The surface that the binder covered was mostly helical, with loops at its edges. It offered a polar stretch rich in asparagine and glutamine, beside a greasier patch of leucine, tyrosine and proline. It belonged to a Bacteroidota protein annotated as a signal transduction histidine kinase internal region domain-containing protein.

Target sequence, possibly a single domain: MAGELKFAETYVRLQQTRFERGLLVNFLVPEEYYHRKIAPVTLQNMIENAIKHNIIDEESPLEIDIYSEDDYIVVRNNLQKKNFVETSNRQGLNNLQSLYHYLSDRAVEIEENKNYFMVKIPLL

Starting antibody Fv: VH: EVKLQESGAELVKPGASVKLSCKASGYNIEDYFMDWVKQRPGQGLEWIGNILPYFDLTNYNEKFKNKATLTVDTSSSTAYMQLSSLTSDDSAVYYCARMIIILYFGDDNQEAFWGQGTSVTVSS VL: DIVMTQSQKFMSTSVGDRVSITCKASQNINDQLSWYQQKPGKSPKPLIYWADNRHTGVPDRFTGSRSGTDFTLTISNVQSEDLADYFCEQLYGKTATFGAGTKLELK

Structure prediction before any mutation:
């Protein structure tokens, strides 16, 4: 977990040189979770998914929260969907779901409503 | 270039065991699932199981749990399947395959690769 | 286990036709389905992954689609080299399963 968080933070810093204050990412995982495991690059992939599918604007920033809940790591963003975004680009979520069916007895959970998109990834 | 090279045809007696090999080149065998598939003459495909060395993870179809044993030697980049207590029902072509599920999702292309198949004939 | 049903074992066609091969899942599998082509004496050739994505080098006359638990492989402008067996596979569960196959034949 600690290595994945550091890798994700580095990725976010690179993206923030591009999007400046239009991209806000909050890393809210307590240190007690740093010894837990997730598949490699999982956090970066979920952050990239959020960036790819949402409008990023300094007047209406994309906010991504990364936190822990009930033995899950949660990646949640506010919804600012790009107009006419194709739903066929779901390869990352499909891969994540299939992969975690092998890695854990708990499934990846995905929730979308009017306010946010959320992915819950079971800790390994 | 990714290649999966399977071992040669096997003619074996009932009750014996056989160990099939699948040598992978062009990628790191440790980081990908290797799947094994059975095909009897003129019939469809049956999934036997898979192995992911990165997590020491092996999954079996319940039908093959007492028939097949999957291993990987990462130093030689070779996956193995041992079939035990052979009967005529085990006469088939056996494929190794690298399926599309990946650990390091971020590649624009998910690709599957299949070996050429190994024919096993069990005769009395 | 998740059962993948290909209800038509055989389909007859002519070169230039449009054909649709179907595969039905026994439960929801999201988009987690692949299509393969297999010719006699050959290993399966990957065509489609995640329901509607073509593998590298697969002609664009091959398209995949989904409606709920019903999945379809459509071959437009059928060529003689497309005459083969076609299988679906689900990648949703811990046990992968294949359809029984559909053989595409020339009329």
């Amino acid at each position: 977990m600690a290595g994945e968080l550091k890798f994700a933070e580095t990725y976010v810093r690179l993206q923030q040189t591009r999007f400046e204050r239009g991209l806000l990412v909050n890393f809210l995982v307590p240190e007690e979770y740093y010894h837990r495991k997730i598949a490699p690059v999982t956090l970066q992939n979920m952050i990239e998914n959020a960036i790819k599918h949402n409008i990023i604007d300094e007047e209406s920033p994309l906010e991504i929260d990364i936190y822990s809940e009930d033995d899950y790591i949660v990646v949640r963003n506010n919804l600012q969907k790009k107009n006419f975004v194709e739903t066929s680009n779901r390869q990352g979520l499909n891969n994540l779901q299939s992969l975690y069916h092998y890695l854990s007895d708990r499934a990846v959970e995905i929730e979308e409503n009017k306010n946010y998109f959320m992915v819950k990834i079971p800790l390994l | 270039e990714v290649k999966l090279q399977e071992s040669g045809a096997e003619l074996v007696k009932p009750g014996a065991s056989v160990k099939l090999s699948c040598k992978a080149s062009g990628y790191n065998i440790e980081d990908y699932f290797m799947d094994w598939v059975k095909q009897r003459p003129g019939q469809g495909l049956e999934w036997i199981g898979n192995i992911l060395p990165y997590f020491d993870l092996t999954n079996y179809n319940e039908k093959f749990k007492n028939k097949a044993t999957l291993t990987v030697d990462t130093s030689s980049s070779t996956a193995y399947m041992q079939l035990s207590s052979l009967t005529s029902d085990d006469s088939a072509v056996y494929y190794c395959a690298r399926m599309i599920i990946i650990l390091y999702f971020g590649d624009d292309n998910q690709e599957a690769f299949w070996g050429q198949g190994t024919s096993v004939t069990v005769s009395s | 286990d998740i059962v993948m049903t290909q209800s038509q074992k055989f389909m007859s066609t002519s070169v230039g036709d449009r054909v649709s091969i179907t595969c039905k899942a026994s439960q929801n599998i999201n988009d987690q389905l692949s299509w393969y082509q297999q010719k006699p004496g050959k290993s399966p050739k990957p065509l489609i992954y995640w329901a509607d994505n073509r593998h590298t080098g697969v002609p664009d006359r091959f398209t995949g689609s989904r409606s709920g638990t019903d999945f379809t492989l459509t071959i437009s402008n059928v060529q003689s080299e497309d005459l083969a067996d076609y299988f679906c596979e689900q990648l949703y569960g811990k046990t992968a399963t294949f359809g029984a196959g559909t053989k595409l034949e020339l009329k």

Every structure and binding outcome here was predicted by computer, and none was measured in an experiment. Binder residues carry H: or L: for the heavy or light chain, and target residues have no prefix. Numbering runs sequentially along each chain, following no antibody scheme. Each round edited the template, the best design so far.

Round 1 changed Y to R at position L:49 and Y to M at position L:92. The first tyrosine had rested against Q91, while the second had packed against H101 and hydrogen-bonded to it through the backbone. This variant probably bound less strongly, by the prediction, and was set aside. Methionine kept both interactions with H101, but arginine found no stable partner, and H:F105 lost its bond to N45. The damage may have begun at L:49, though paired edits cannot show that.

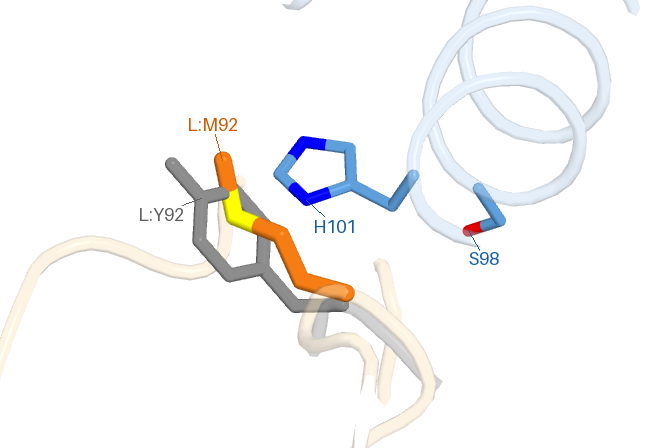
Y to M at position L:92 is shown near S98 and H101, with the old side chain gray, the new one orange and target residues blue. These views use one predicted model apiece and draw its polar contacts as dashes; a bond that most other predictions lack is treated as absent in the text.

Round 2 changed I to L at position H:102, D to S at position H:108 and N to Y at position H:109, all in CDR-H3. Only the isoleucine had held a steady contact, a backbone hydrogen bond to N95. Predicted affinity stayed about the same, and the template was retained. Leucine preserved that bond, as a similar side chain often will, and the other two positions still had no lasting partner.

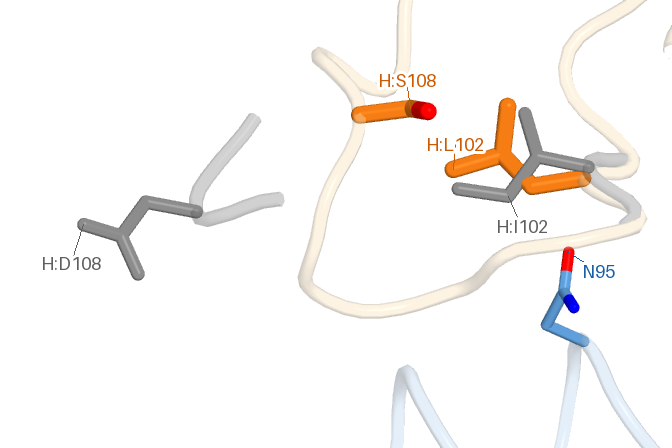
I to L at position H:102 and D to S at position H:108 are shown with N95.

Round 3 changed N to G at position H:50, which had touched Y102, and Y to F at position L:49, which had touched Q91. In the template, the pair seemed unfavorable to predicted binding and was dropped. Phenylalanine still met Q91, but glycine lost Y102, and H:F33 and H:L103 both left L99. Removing a side chain may have loosened the hydrophobic patch, although the missing tyrosine hydroxyl could also have mattered.

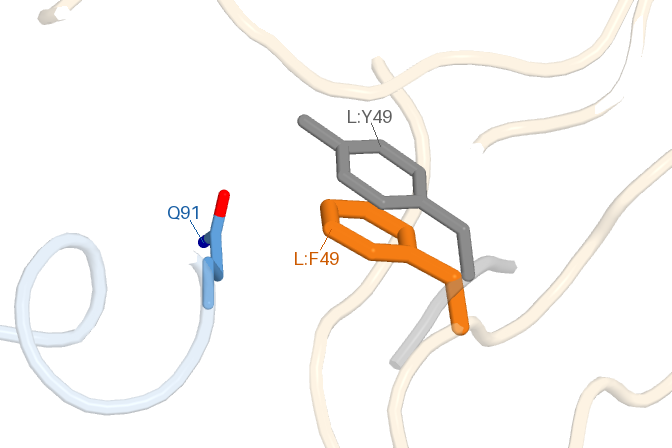
Y to F at position L:49 is shown beside Q91.

Round 4 changed Q to R at position H:110 and L to T at position L:91. The glutamine had hydrogen-bonded to N95, and the leucine's backbone to S98. Computed affinity was greatly reduced, so neither edit was kept. The binder could not be placed reliably, leaving no new contacts to read. Arginine is longer than glutamine and its side chain cannot accept a hydrogen bond, so it may have suited N95 poorly.

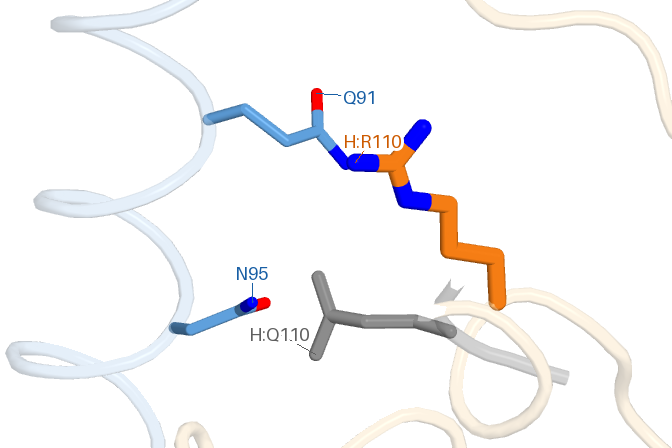
Q to R at position H:110 is shown with Q91 and N95.

Round 5 changed I to L at position H:102, whose backbone had bonded to N95, and D to E at position L:52, which had no steady partner. This variant was predicted to bind more strongly and became the template. The N95 bond persisted and glutamate stayed free of the target. Elsewhere, L:N30 gained a hydrogen bond to Q97 while H:L103 left L99. These shifts did not clearly explain the gain, and neither edit could be credited alone.

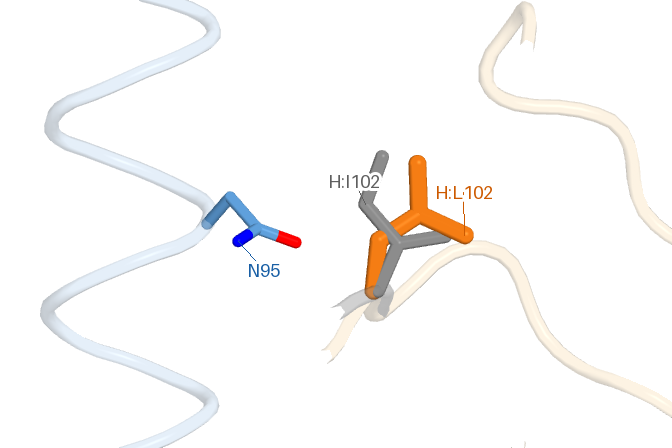
I to L at position H:102 is shown beside N95.

Round 6 changed L to F at position H:57, N to W at position H:59 and F to Y at position H:105. The first two had lain against Y102. H:F105 had covered Q91, G92 and N95, with its backbone bonded to N45. Predicted affinity fell sharply, and the template stood. The new tyrosine kept the N45 bond, reached L93 and bonded to N49, but left Q91 and N95. H:F57 moved to L103, H:W59 found no partner, and H:W47 also lost Y102, while H:Q110 lost N95. The new bonds apparently could not repay the losses around Y102 and N95.

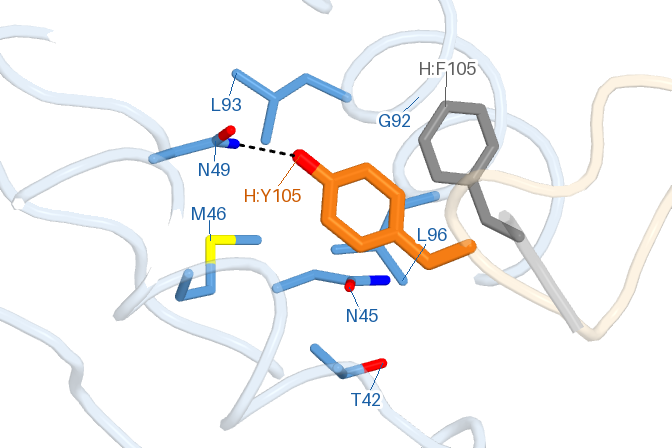
F to Y at position H:105 is shown among residues including N45, N49, G92 and L93.

Round 7 changed N to Y at position L:53, which had hydrogen-bonded to Q91, and Y to W at position L:92, which had held H101. The pair appeared strongly unfavorable to modelled binding and was discarded. Tryptophan kept the H101 contacts, but the new tyrosine only grazed S88 and Q91, and the bonds from H:Q110 to N95 and L:N30 to Q97 disappeared. A bulky ring in place of a small amide may have disturbed this polar network.

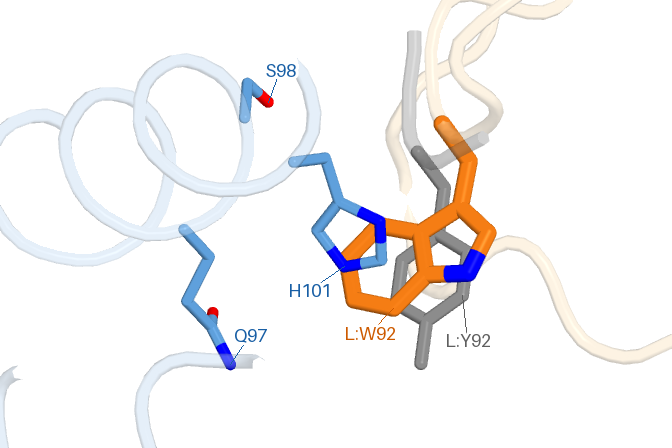
Y to W at position L:92 is shown with Q97, S98 and H101.

Round 8 changed I to T at position H:100, L to T at position H:103 and N to D at position L:30. These had, respectively, brushed N95, rested on P40 and bonded to Q97. Expected affinity was much reduced, and the edits were dropped. No dependable arrangement of the complex emerged. Small polar threonines may have deprived CDR-H3 of hydrophobic support, though the new charge at L:30 was another possible cause.

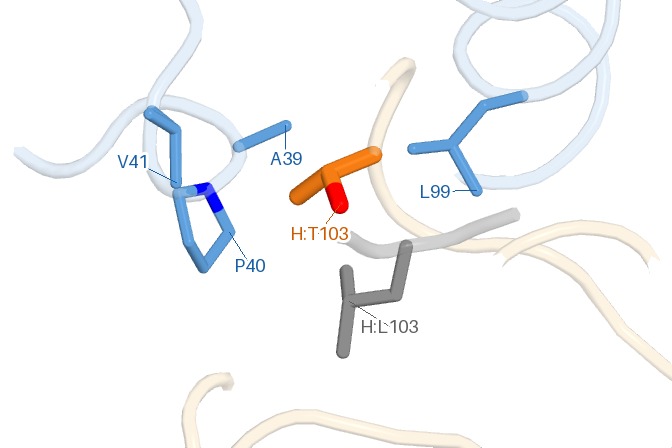
L to T at position H:103 is shown with A39, P40, V41 and L99.

Round 9 changed F to L at position H:55, W to S at position L:50 and K to L at position L:94. The phenylalanine had touched L103, and the tryptophan had spanned Q91, N94 and N95. The lysine had lain against Y102 and formed a salt bridge with D105. The variant was predicted to bind far less strongly and was not kept. Its position on the target was uncertain, so the cost of losing aromatic surface could not be separated from that of losing the charge pair.

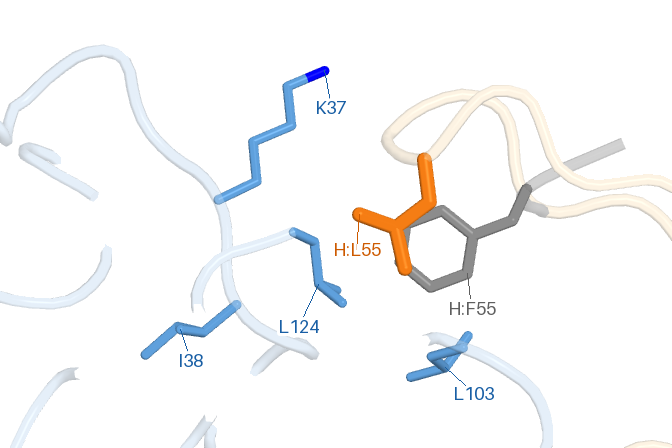
F to L at position H:55 is shown with K37, I38, L103 and L124.

Round 10 changed D to E at position L:31, which in this template had only skimmed N94, and L to R at position L:91, whose backbone had bonded to S98. Predicted affinity dropped steeply, and the template stayed. Again there was no trustworthy complex to inspect. Both threonine and arginine at L:91 had now accompanied large losses, each alongside another edit. Leucine's nonpolar side chain may have helped hold its backbone in place.

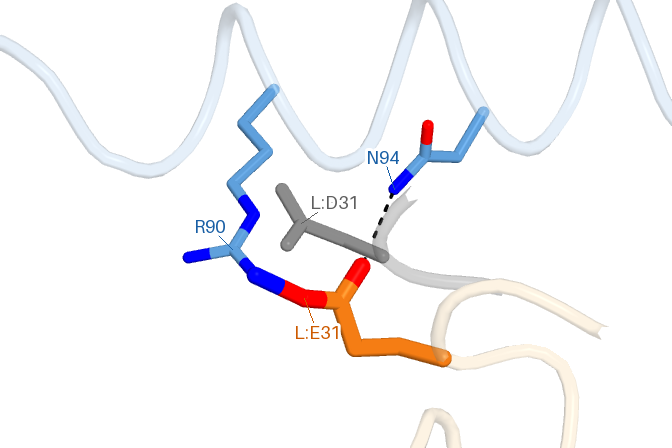
D to E at position L:31 is shown with R90 and N94.

Round 11 changed F to Y at position H:33, which had nestled against L99 and Y102, and L to T at position H:102, the backbone partner of N95. The pair seemed highly unfavorable to predicted binding and was set aside. The binder's placement was too uncertain to yield contacts. Each edit introduced a hydroxyl, which can be costly if buried without a partner.

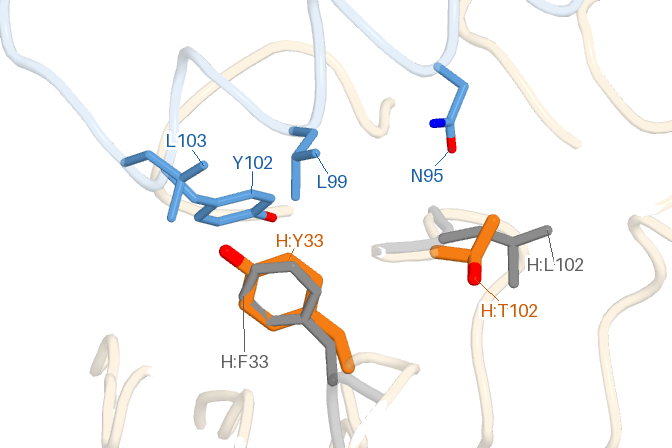
F to Y at position H:33 and L to T at position H:102 are shown with N95, L99, Y102 and L103.

Round 12 again changed L to T at position H:102, now with W to T at position L:50. The leucine had bonded to N95, and the tryptophan had covered Q91, N94 and N95. Computed affinity was essentially unchanged, so the template remained. H:T102 merely brushed L99 and L:T50 kept only Q91. Perhaps in compensation, H:F55 gained K37 and A39, and H:N59 bonded to the backbone of Y102. Tolerance of threonine here cast suspicion on H:Y33 in the previous round.

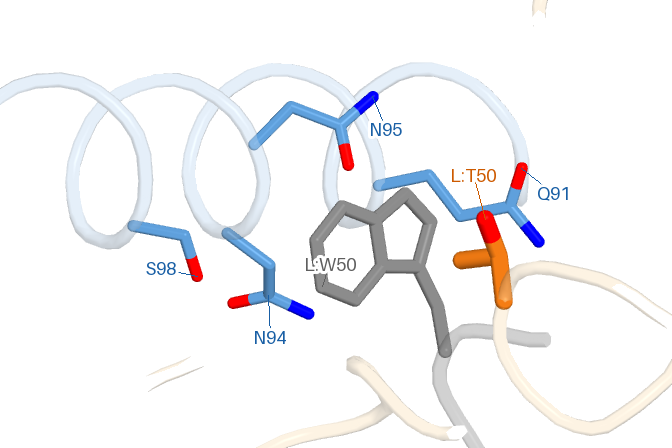
W to T at position L:50 is shown with Q91, N94, N95 and S98.

Round 13 changed F to M at position H:33, L to V at position H:102 and Y to T at position L:49. The phenylalanine had contacted L99 and Y102, the leucine N95, and the tyrosine Q91. This variant was expected to bind less strongly and was dropped. Valine kept the backbone bond, but methionine reached only Y102 and threonine lost Q91. H:I101 also left Y102, and H:Q110 left N95. The smaller side chains probably filled the space less well than the rings had.

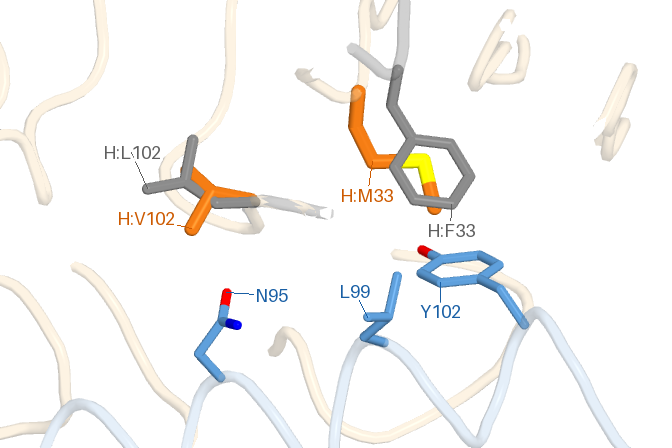
F to M at position H:33 and L to V at position H:102 are shown with N95, L99 and Y102.

Round 14 changed Y to R at position H:104, D to S at position H:108 and E back to D at position L:52. The tyrosine had lain on P40 and V41, while the others had no steady contacts. Predicted affinity went up, and this variant became the template. Arginine still packed against P40 and V41, plausibly through the nonpolar stem of its side chain. CDR-H3 had become more positive, but no added bond explained the gain, and no edit was tested alone.

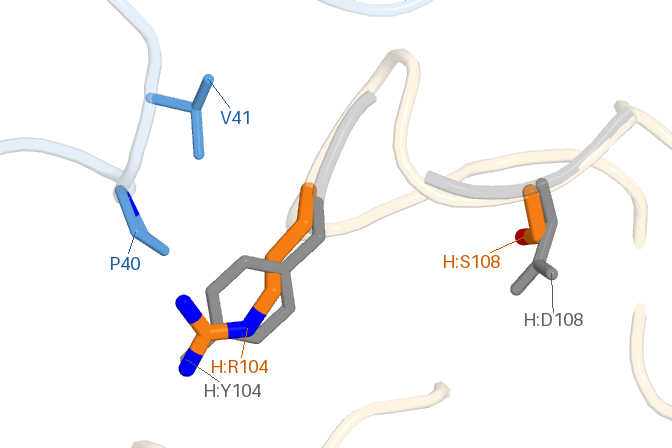
Y to R at position H:104 and D to S at position H:108 are shown with P40 and V41.

That design was the best overall, with predicted binding far better than at the start. It differed from the starting Fv only in carrying H:L102, H:R104 and H:S108.

Final sequence: VH: EVKLQESGAELVKPGASVKLSCKASGYNIEDYFMDWVKQRPGQGLEWIGNILPYFDLTNYNEKFKNKATLTVDTSSSTAYMQLSSLTSDDSAVYYCARMIILLRFGDSNQEAFWGQGTSVTVSS VL: DIVMTQSQKFMSTSVGDRVSITCKASQNINDQLSWYQQKPGKSPKPLIYWADNRHTGVPDRFTGSRSGTDFTLTISNVQSEDLADYFCEQLYGKTATFGAGTKLELK

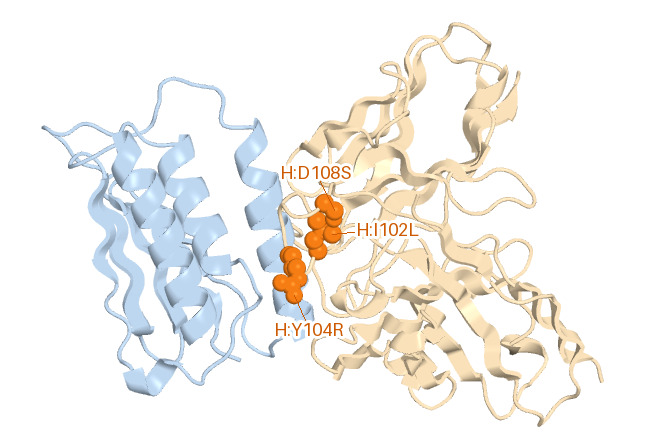
The whole final complex is shown with the target pale blue, the binder pale orange and the side chains that differ from the start as orange spheres.

For this target, the predictions favored hydrophobic cover over L99, Y102 and L103, supplied by H:F33, H:W47, H:F55, H:L57 and H:I101. Around P40 they favored H:Y54, H:L103 and a long side chain at H:104, arginine in the best design. The polar stretch was met by the ring of H:F105, the amides of H:Q110, L:Q32 and L:N53, and backbone bonds from H:102, H:105 and L:91. L:Y92 held H101, while L:D31 and L:K94 paired with the opposite charges of R90 and D105. H:102 tolerated some variety, as did L:50 in one combination.

The predictions disfavored designs that replaced H:F33, L:Y49 or L:L91, exchanged interface amides for bulky residues, or made the hydrophobic H:100 and H:103 polar. Because every round combined edits, these preferences remained inferences about individual positions.